# Designing a minibinder against a LuxR-type helix-turn-helix domain

How can a binder cover an exposed aromatic ring while satisfying the charged and polar groups beside it? This site on an HTH luxR-type domain-containing protein from Burkholderiales poses that problem, with a phenylalanine lying near arginines, threonines and a histidine.

Target sequence: MRNGFTVTHLTSREQSCLNWAAHGKTSWEISIILGITERTINFHFQNAYAKLGVYSRQAAITLALQQRLISGDPTSELSRQRKPLPGPRPGPFRNPS

Starting binder, 82 residues: SDEEMDRITDAQIERFFEMVDAGASDREIADHFADFQERYPSPENYYLFSQLLKAGLPDDPGKQERIFNLFLREAARRAAAQ

Backbone model:
Amino acid sequence: MRNGFTVTHLTSREQSCLNWAAHGKTSWEISIILGITERTINFHFQNAYAKLGVYSRQAAITLALQQRLISGDPTSELSRQRKPLPGPRPGPFRNPS
Amino acid sequence: SDEEMDRITDAQIERFFEMVDAGASDREIADHFADFQERYPSPENYYLFSQLLKAGLPDDPGKQERIFNLFLREAARRAAAQ
């Protein structure tokens, strides 16, 4: 198997950060919204910039929208998180123990 | 779920930055990475850890390399101990 895997796809967090930034939120505001540190938010942005081959937040947002890597609507992420999971699904606890 | 893994991964990232700021040793950081890889195994973790080292230790590529190599050895050692 050839290992030509690339990290050209944005993670869920990278997408979420870019969607909020597209709505004018600063890294500080996004950190409050997502409940993580601003340093971690900026880490997600830097990874997104590298994956997109850009050097600014504005360029990252524009390119991600053009390539349909983000919806441009941060509330769609909140709606997706509120999907009608039946509530019985345990997250990553497929029971390694 | 993707949301739970995002929270777990973010907590790992936050812990890493705290460890670097507190002056954690190379082995302590490598063990932190190995603990995460053992509990949540994924090939994407290798990329994540390399990017974390670059972000947290930007001026010391030698230390980045030492920590990553320690992590690889420890992860391999744990996998072989199954």
């Amino acid at each position: 198997m050839r290992n030509g895997f690339t990290v050209t796809h944005l993670t869920s967090r990278e997408q979420s950060c870019l969607n909020w930034a597209a709505h004018g939120k600063t890294s500080w505001e996004i950190s409050i919204i997502l409940g993580i540190t601003e340093r971690t938010i900026n880490f997600h942005f830097q990874n997104a910039y590298a994956k997109l081959g850009v050097y600014s937040r504005q360029a990252a947002i524009t390119l991600a929208l053009q390539q349909r890597l983000i919806s441009g609507d941060p509330t769609s992420e909140l709606s997706r998180q509120r999907k009608p999971l039946p509530g019985p699904r345990p997250g990553p606890f497929r029971n390694p123990s | 779920s993707d949301e739970e893994m995002d929270r777990i991964t973010d907590a790992q990232i936050e812990r890493f930055f705290e460890m670097v700021d507190a002056g954690a040793s190379d082995r302590e950081i490598a063990d932190h990475f190995a603990d995460f890889q053992e509990r949540y195994p994924s090939p994407e973790n290798y990329y994540l850890f390399s990017q974390l080292l670059k972000a947290g230790l930007p001026d010391d590529p030698g230390k980045q390399e030492r920590i990553f190599n320690l992590f690889l050895r420890e992860a391999a050692r744990r996998a072989a101990a199954q």

All structures and outcomes here are computed rather than measured, so real binding may differ.

Binder helix 1 runs along the site. Its D6 and D10 sit by target R13, E14 meets target T37 and T40, and D21 pairs with target R39. Around target F43 gather the binder's I13 and F17, together with L48, Q51, L52 and A55 from helix 3.

## Helix 1 and the cluster around target F43

If R7Q+I13S is tested, it should come out far behind the starting design. Binder R7 has no lasting target contact, whereas I13 rests against target T40 and F43. The mutant has no reliably predicted binding position. A small, polar serine probably leaves the ring poorly covered, although the two mutations are not separated.

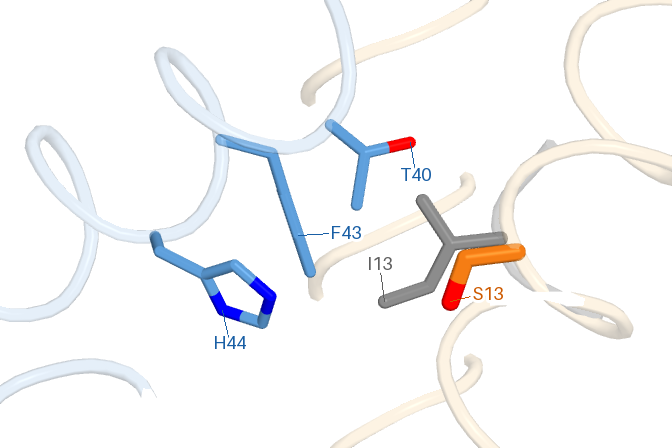
Binder I13S beside target T40, F43 and H44, with the old side chain gray, the new one orange and target residues blue. Each close-up shows one of several predicted models, with close polar atoms joined by dashes; the text counts only contacts that most of the models share.

The D2E mutant brings no predicted gain or loss and is not kept. Near the start of helix 1, binder D2 makes no steady contact. Glutamate, one methylene longer, reaches target S12, but that touch appears to add little.

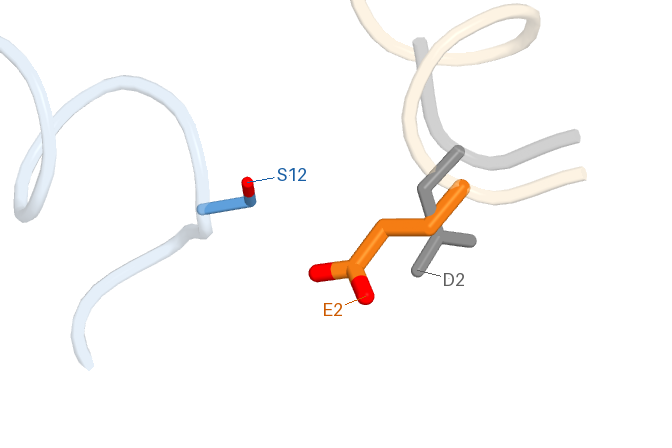
Binder D2E near target S12.

When you put E4Y+L52Y into the binder, predicted affinity falls steeply, and no convincing complex forms. Binder E4 does not engage the target, while L52 lies against target F43. A plausible reading is that tyrosine's rigid ring and hydroxyl fit badly in the leucine's space, though E4Y may contribute.

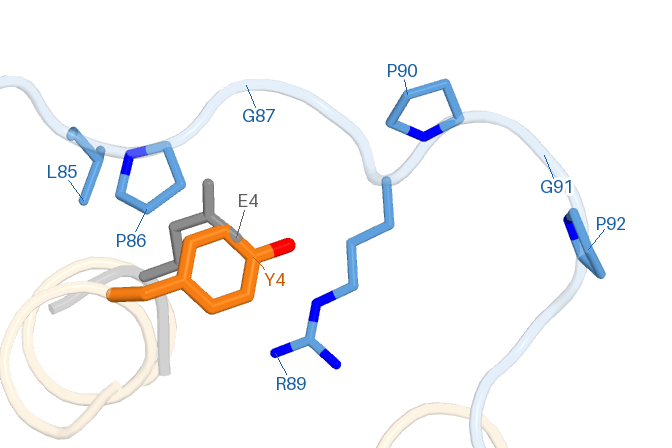
Binder E4Y with target residues including L85, P86, R89 and P92.

D6R+L52F should likewise finish far behind the starting design, with its placement uncertain. Binder D6 hydrogen-bonds to target S12 and leans on target R13, so arginine here would bring like charges together. Binder L52 again becomes aromatic, this time without a hydroxyl. Crowding near target F43 would fit both mutants at position 52, but neither isolates it.

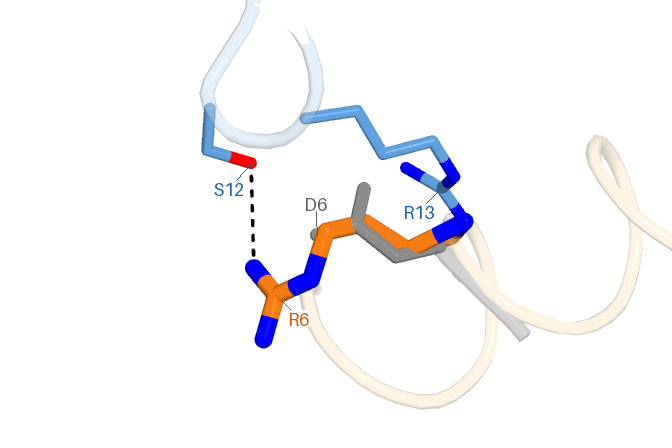
Binder D6R beside target S12 and R13.

## The polar contacts along helix 1

The D10I+F17T+D21Y mutant is one to drop, as it is predicted to bind far worse and has no dependable docking position. Binder D10 forms a salt bridge with target R13 and a hydrogen bond with target H44, and binder D21 forms a salt bridge with target R39. Both charges disappear, while threonine offers much less surface than binder F17 lays over target R39 and F43. Any of these losses could matter.

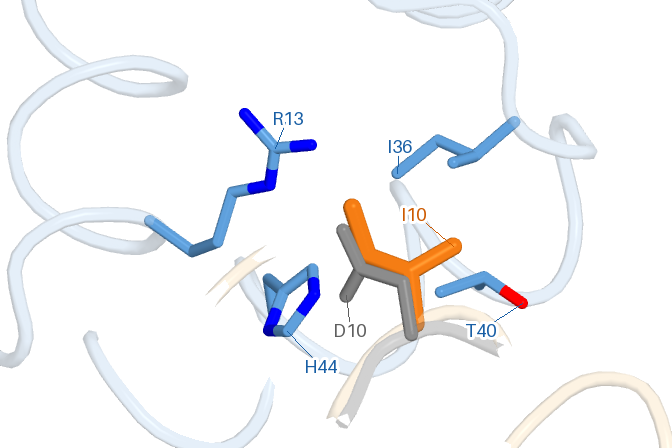
Binder D10I, overlaid on the earlier design's pose, with target R13, I36, T40 and H44.

When you introduce E3T+F17D, modelled affinity drops sharply and the binder cannot be placed with confidence. Binder E3 has no regular partner on the target, so suspicion falls on position 17. Aspartate might seem a good match for target R39, but it cannot replace a ring against target F43, and burying a carboxylate is costly.

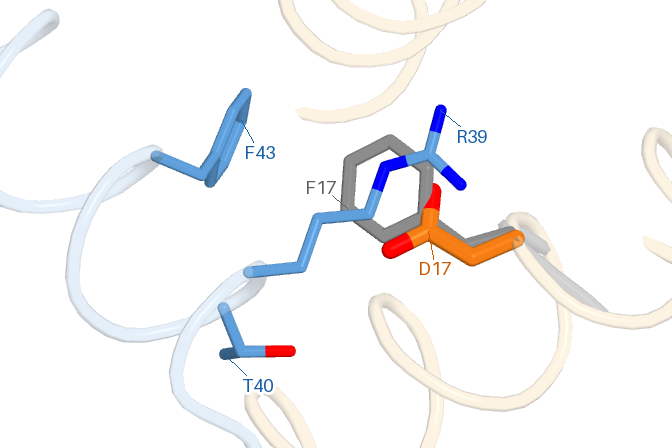
Binder F17D, superimposed on the earlier design's pose, with target R39, T40 and F43.

If D6Q+I8K is tested, it should come out level with the starting design, which stays in place. Binder Q6 touches target S12 and R13 without the aspartate's hydrogen bond, and binder position 8 has no steady contact before or after. The binder shifts, and its D10 stops packing against target R13. Position 6 thus seems not to require an acid.

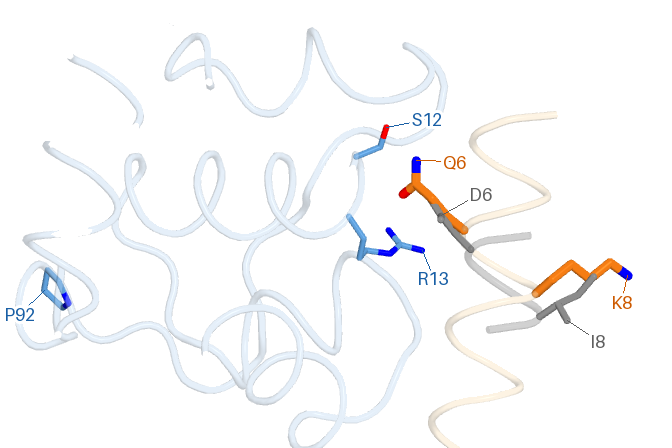
Binder D6Q+I8K with target S12, R13 and P92.

The S1Y+E4R mutant is predicted to bind worse and is dropped. Neither original residue holds the target. The new tyrosine at the binder's tip only grazes target S12, binder R4 finds no lasting partner, and the binder moves on the site. These contacts do not explain the loss.

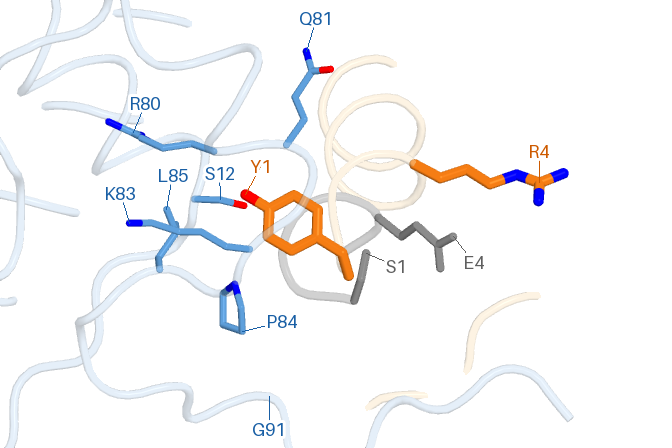
Binder S1Y+E4R with target residues including S12, R80, Q81 and K83.

When you put E4L+D10E+D21E into the binder, expected affinity falls a long way, leaving no trustworthy complex. Binder positions 10 and 21 keep the charges that pair with target R13 and R39, but each grows by a methylene. Salt bridges depend on geometry as well as charge, so the added reach may misplace them. E4L, at a position without steady contact, could also play a part.

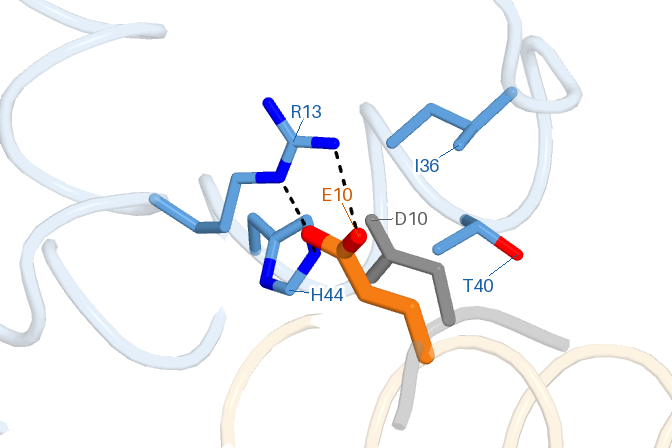
Binder D10E among target R13, I36, T40 and H44.

## Helix 3 and the middle of the site

If Q51R is tested, it should come out ahead of the starting design. Binder Q51 lies against target F43; arginine keeps that contact and also reaches target N47, touching it and forming a hydrogen bond. Its long hydrocarbon stem and polar tip seem suited to the border between a ring and an amide. This mutant becomes the best design so far, and R51 is carried forward.

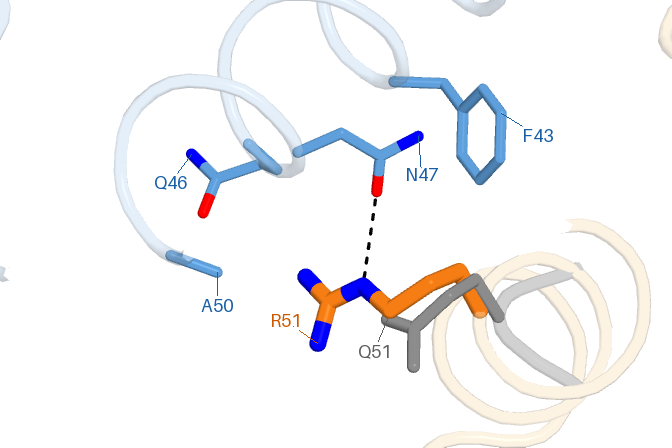
Binder Q51R with target F43, Q46, N47 and A50.

The I13S+E14R+Y47N mutant is discarded, with far weaker predicted binding than the best design so far and no clear placement. Serine again shrinks binder I13 beside target T40 and F43. Arginine replaces binder E14, which hydrogen-bonds to target T37 and T40, and asparagine replaces binder Y47, here touching target K51. Packing and hydrogen bonding change together, so the blame cannot be divided.

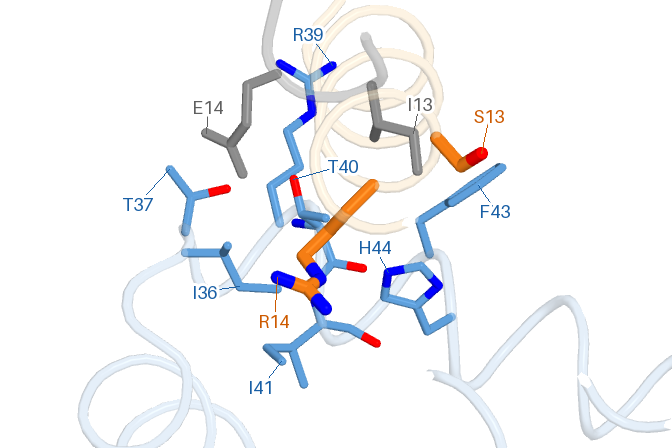
Binder E14R and I13S, overlaid on the earlier design's pose, with target residues including T37, T40 and F43.

When you add F17E+L52V, computed affinity falls far below the best design so far, and the docking becomes unreliable. Both original binder residues touch target F43. Glutamate puts a charge where a ring lay, and valine has less reach than leucine, so the nonpolar cover probably thins from both helices at once.

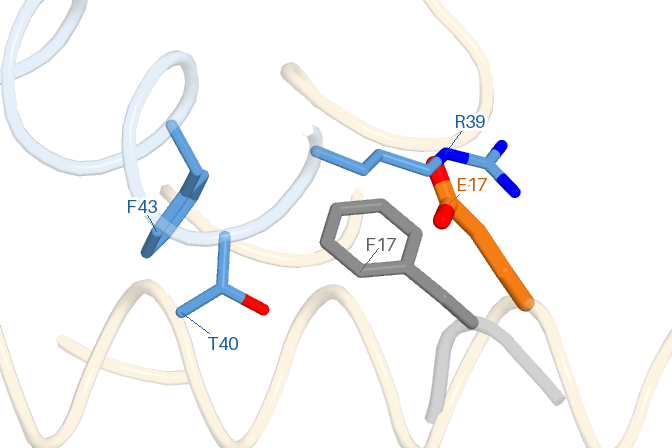
Binder F17E, placed on the earlier design's pose, with target R39, T40 and F43.

D6Y+D21Y+A55H should also trail the best design so far by a wide margin, with no credible bound arrangement. Tyrosines replace the binder acids that bond to target S12 and R39. Binder A55 touches target F43 with a side chain that is only a methyl group, and histidine may not fit there. Crowding, the missing salt bridge or both could be responsible.

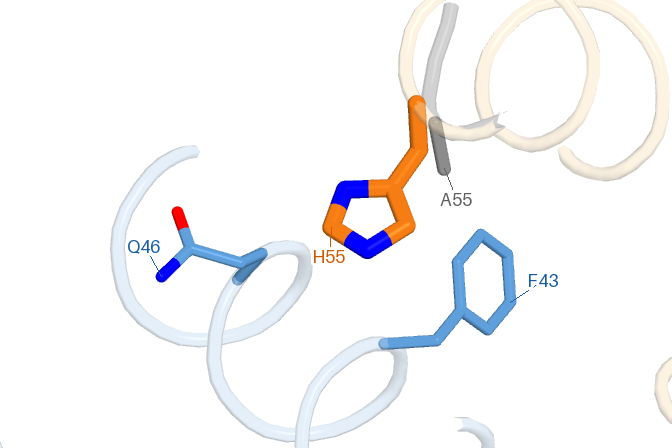
Binder A55H, overlaid on the earlier design's pose, with target F43 and Q46.

## From target S12 to the threonines

The D2E+S50A mutant is a keeper, predicted to bind better than the best design so far. Binder E2 again reaches target S12, while binder position 50 has no steady contact as either serine or alanine. Since D2E alone makes no difference in the starting design, the gain may come from alanine stabilizing helix 3, or from the mutations acting together with R51. Both are carried forward.

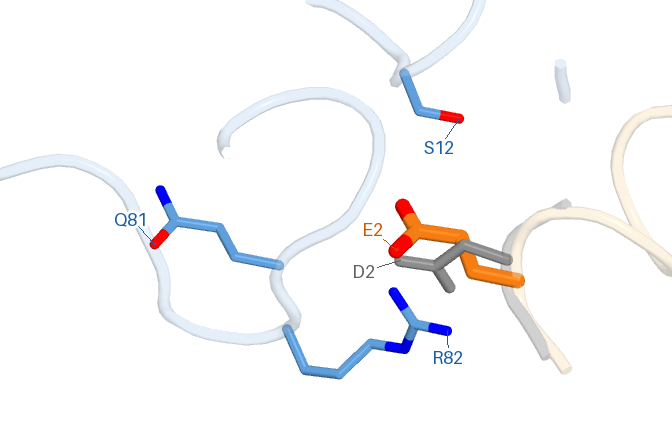
Binder D2E with target S12, Q81 and R82, the old binder overlaid on the new pose.

When you put D6I+F17W+Q37Y into this binder, predicted affinity rises, and all three mutations are kept. Binder W17 still covers target R39 and F43 and adds a hydrogen bond to target T40, which an indole NH can donate and a phenyl ring cannot. Binder I6 gives up the hydrogen bond to target S12 but lies against both it and target R13. Binder position 37, on helix 2, remains without steady contact. Tryptophan is an appealing explanation, but no mutant isolates it.

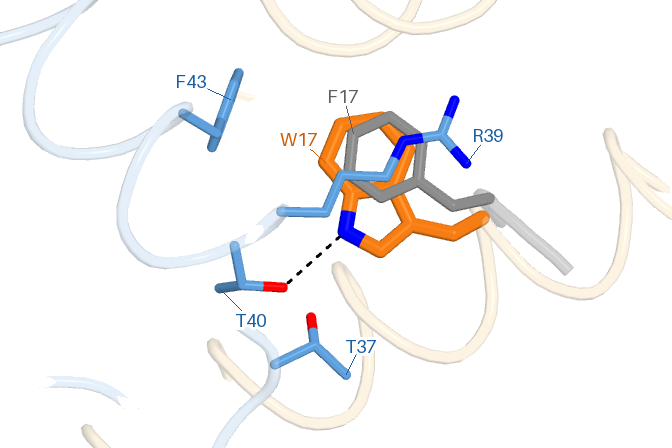
Binder F17W with target T37, R39, T40 and F43.

If E14R is tested alone, it should come out far behind the best design so far. Binder E14 hydrogen-bonds to the backbone of target T37 and to the side chains of target T37 and T40. With arginine, no reliable complex is predicted. The loss belongs to this single mutation, most likely because a long, positive donor cannot stand in for a carboxylate that accepts hydrogen bonds.

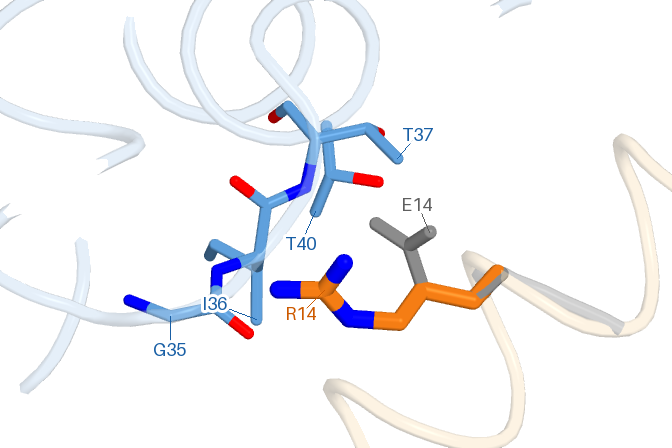
Binder E14R, superimposed on the earlier design's pose, with target G35, I36, T37 and T40.

## The interface as a whole

The best design overall carries D2E+D6I+F17W+Q37Y+S50A+Q51R. It is predicted to bind far better than the start, with a confidently modelled interface. In this complex binder E2 hydrogen-bonds to target S12, and binder R51 still touches target F43 but no longer shows its contacts with target N47.

Final sequence: SEEEMIRITDAQIERFWEMVDAGASDREIADHFADFYERYPSPENYYLFARLLKAGLPDDPGKQERIFNLFLREAARRAAAQ

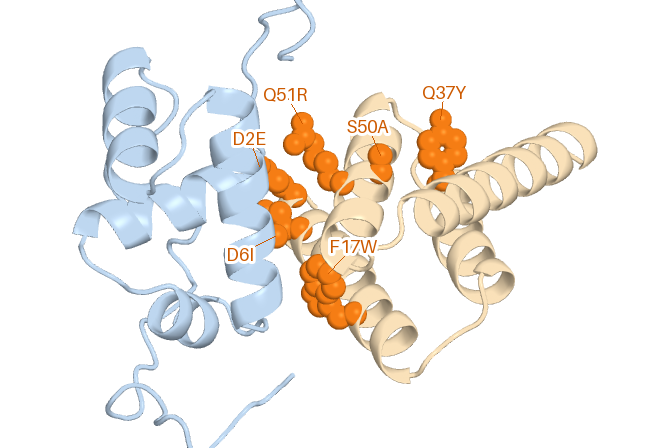
The whole final complex, with the target pale blue, the binder pale orange and side chains that differ from the start as orange spheres.

The predictions favor a close-fitting nonpolar cover for target F43, made from binder I13, L48, L52, a small A55 and an aromatic residue at 17, with arginine at 51 alongside. They also favor glutamate at binder position 14 for target T37 and T40, and aspartates at 10 and 21 for target R13 and R39, although those aspartates are only ever changed in combination with other mutations. Binder position 6 is more forgiving, accepting glutamine or isoleucine.

The clearest thing to avoid is arginine at binder position 14. The combined mutants also argue against serine at 13, small polar or acidic residues at 17, resizing the side chains at 52 and 55, and removing or lengthening the acids at 10 and 21.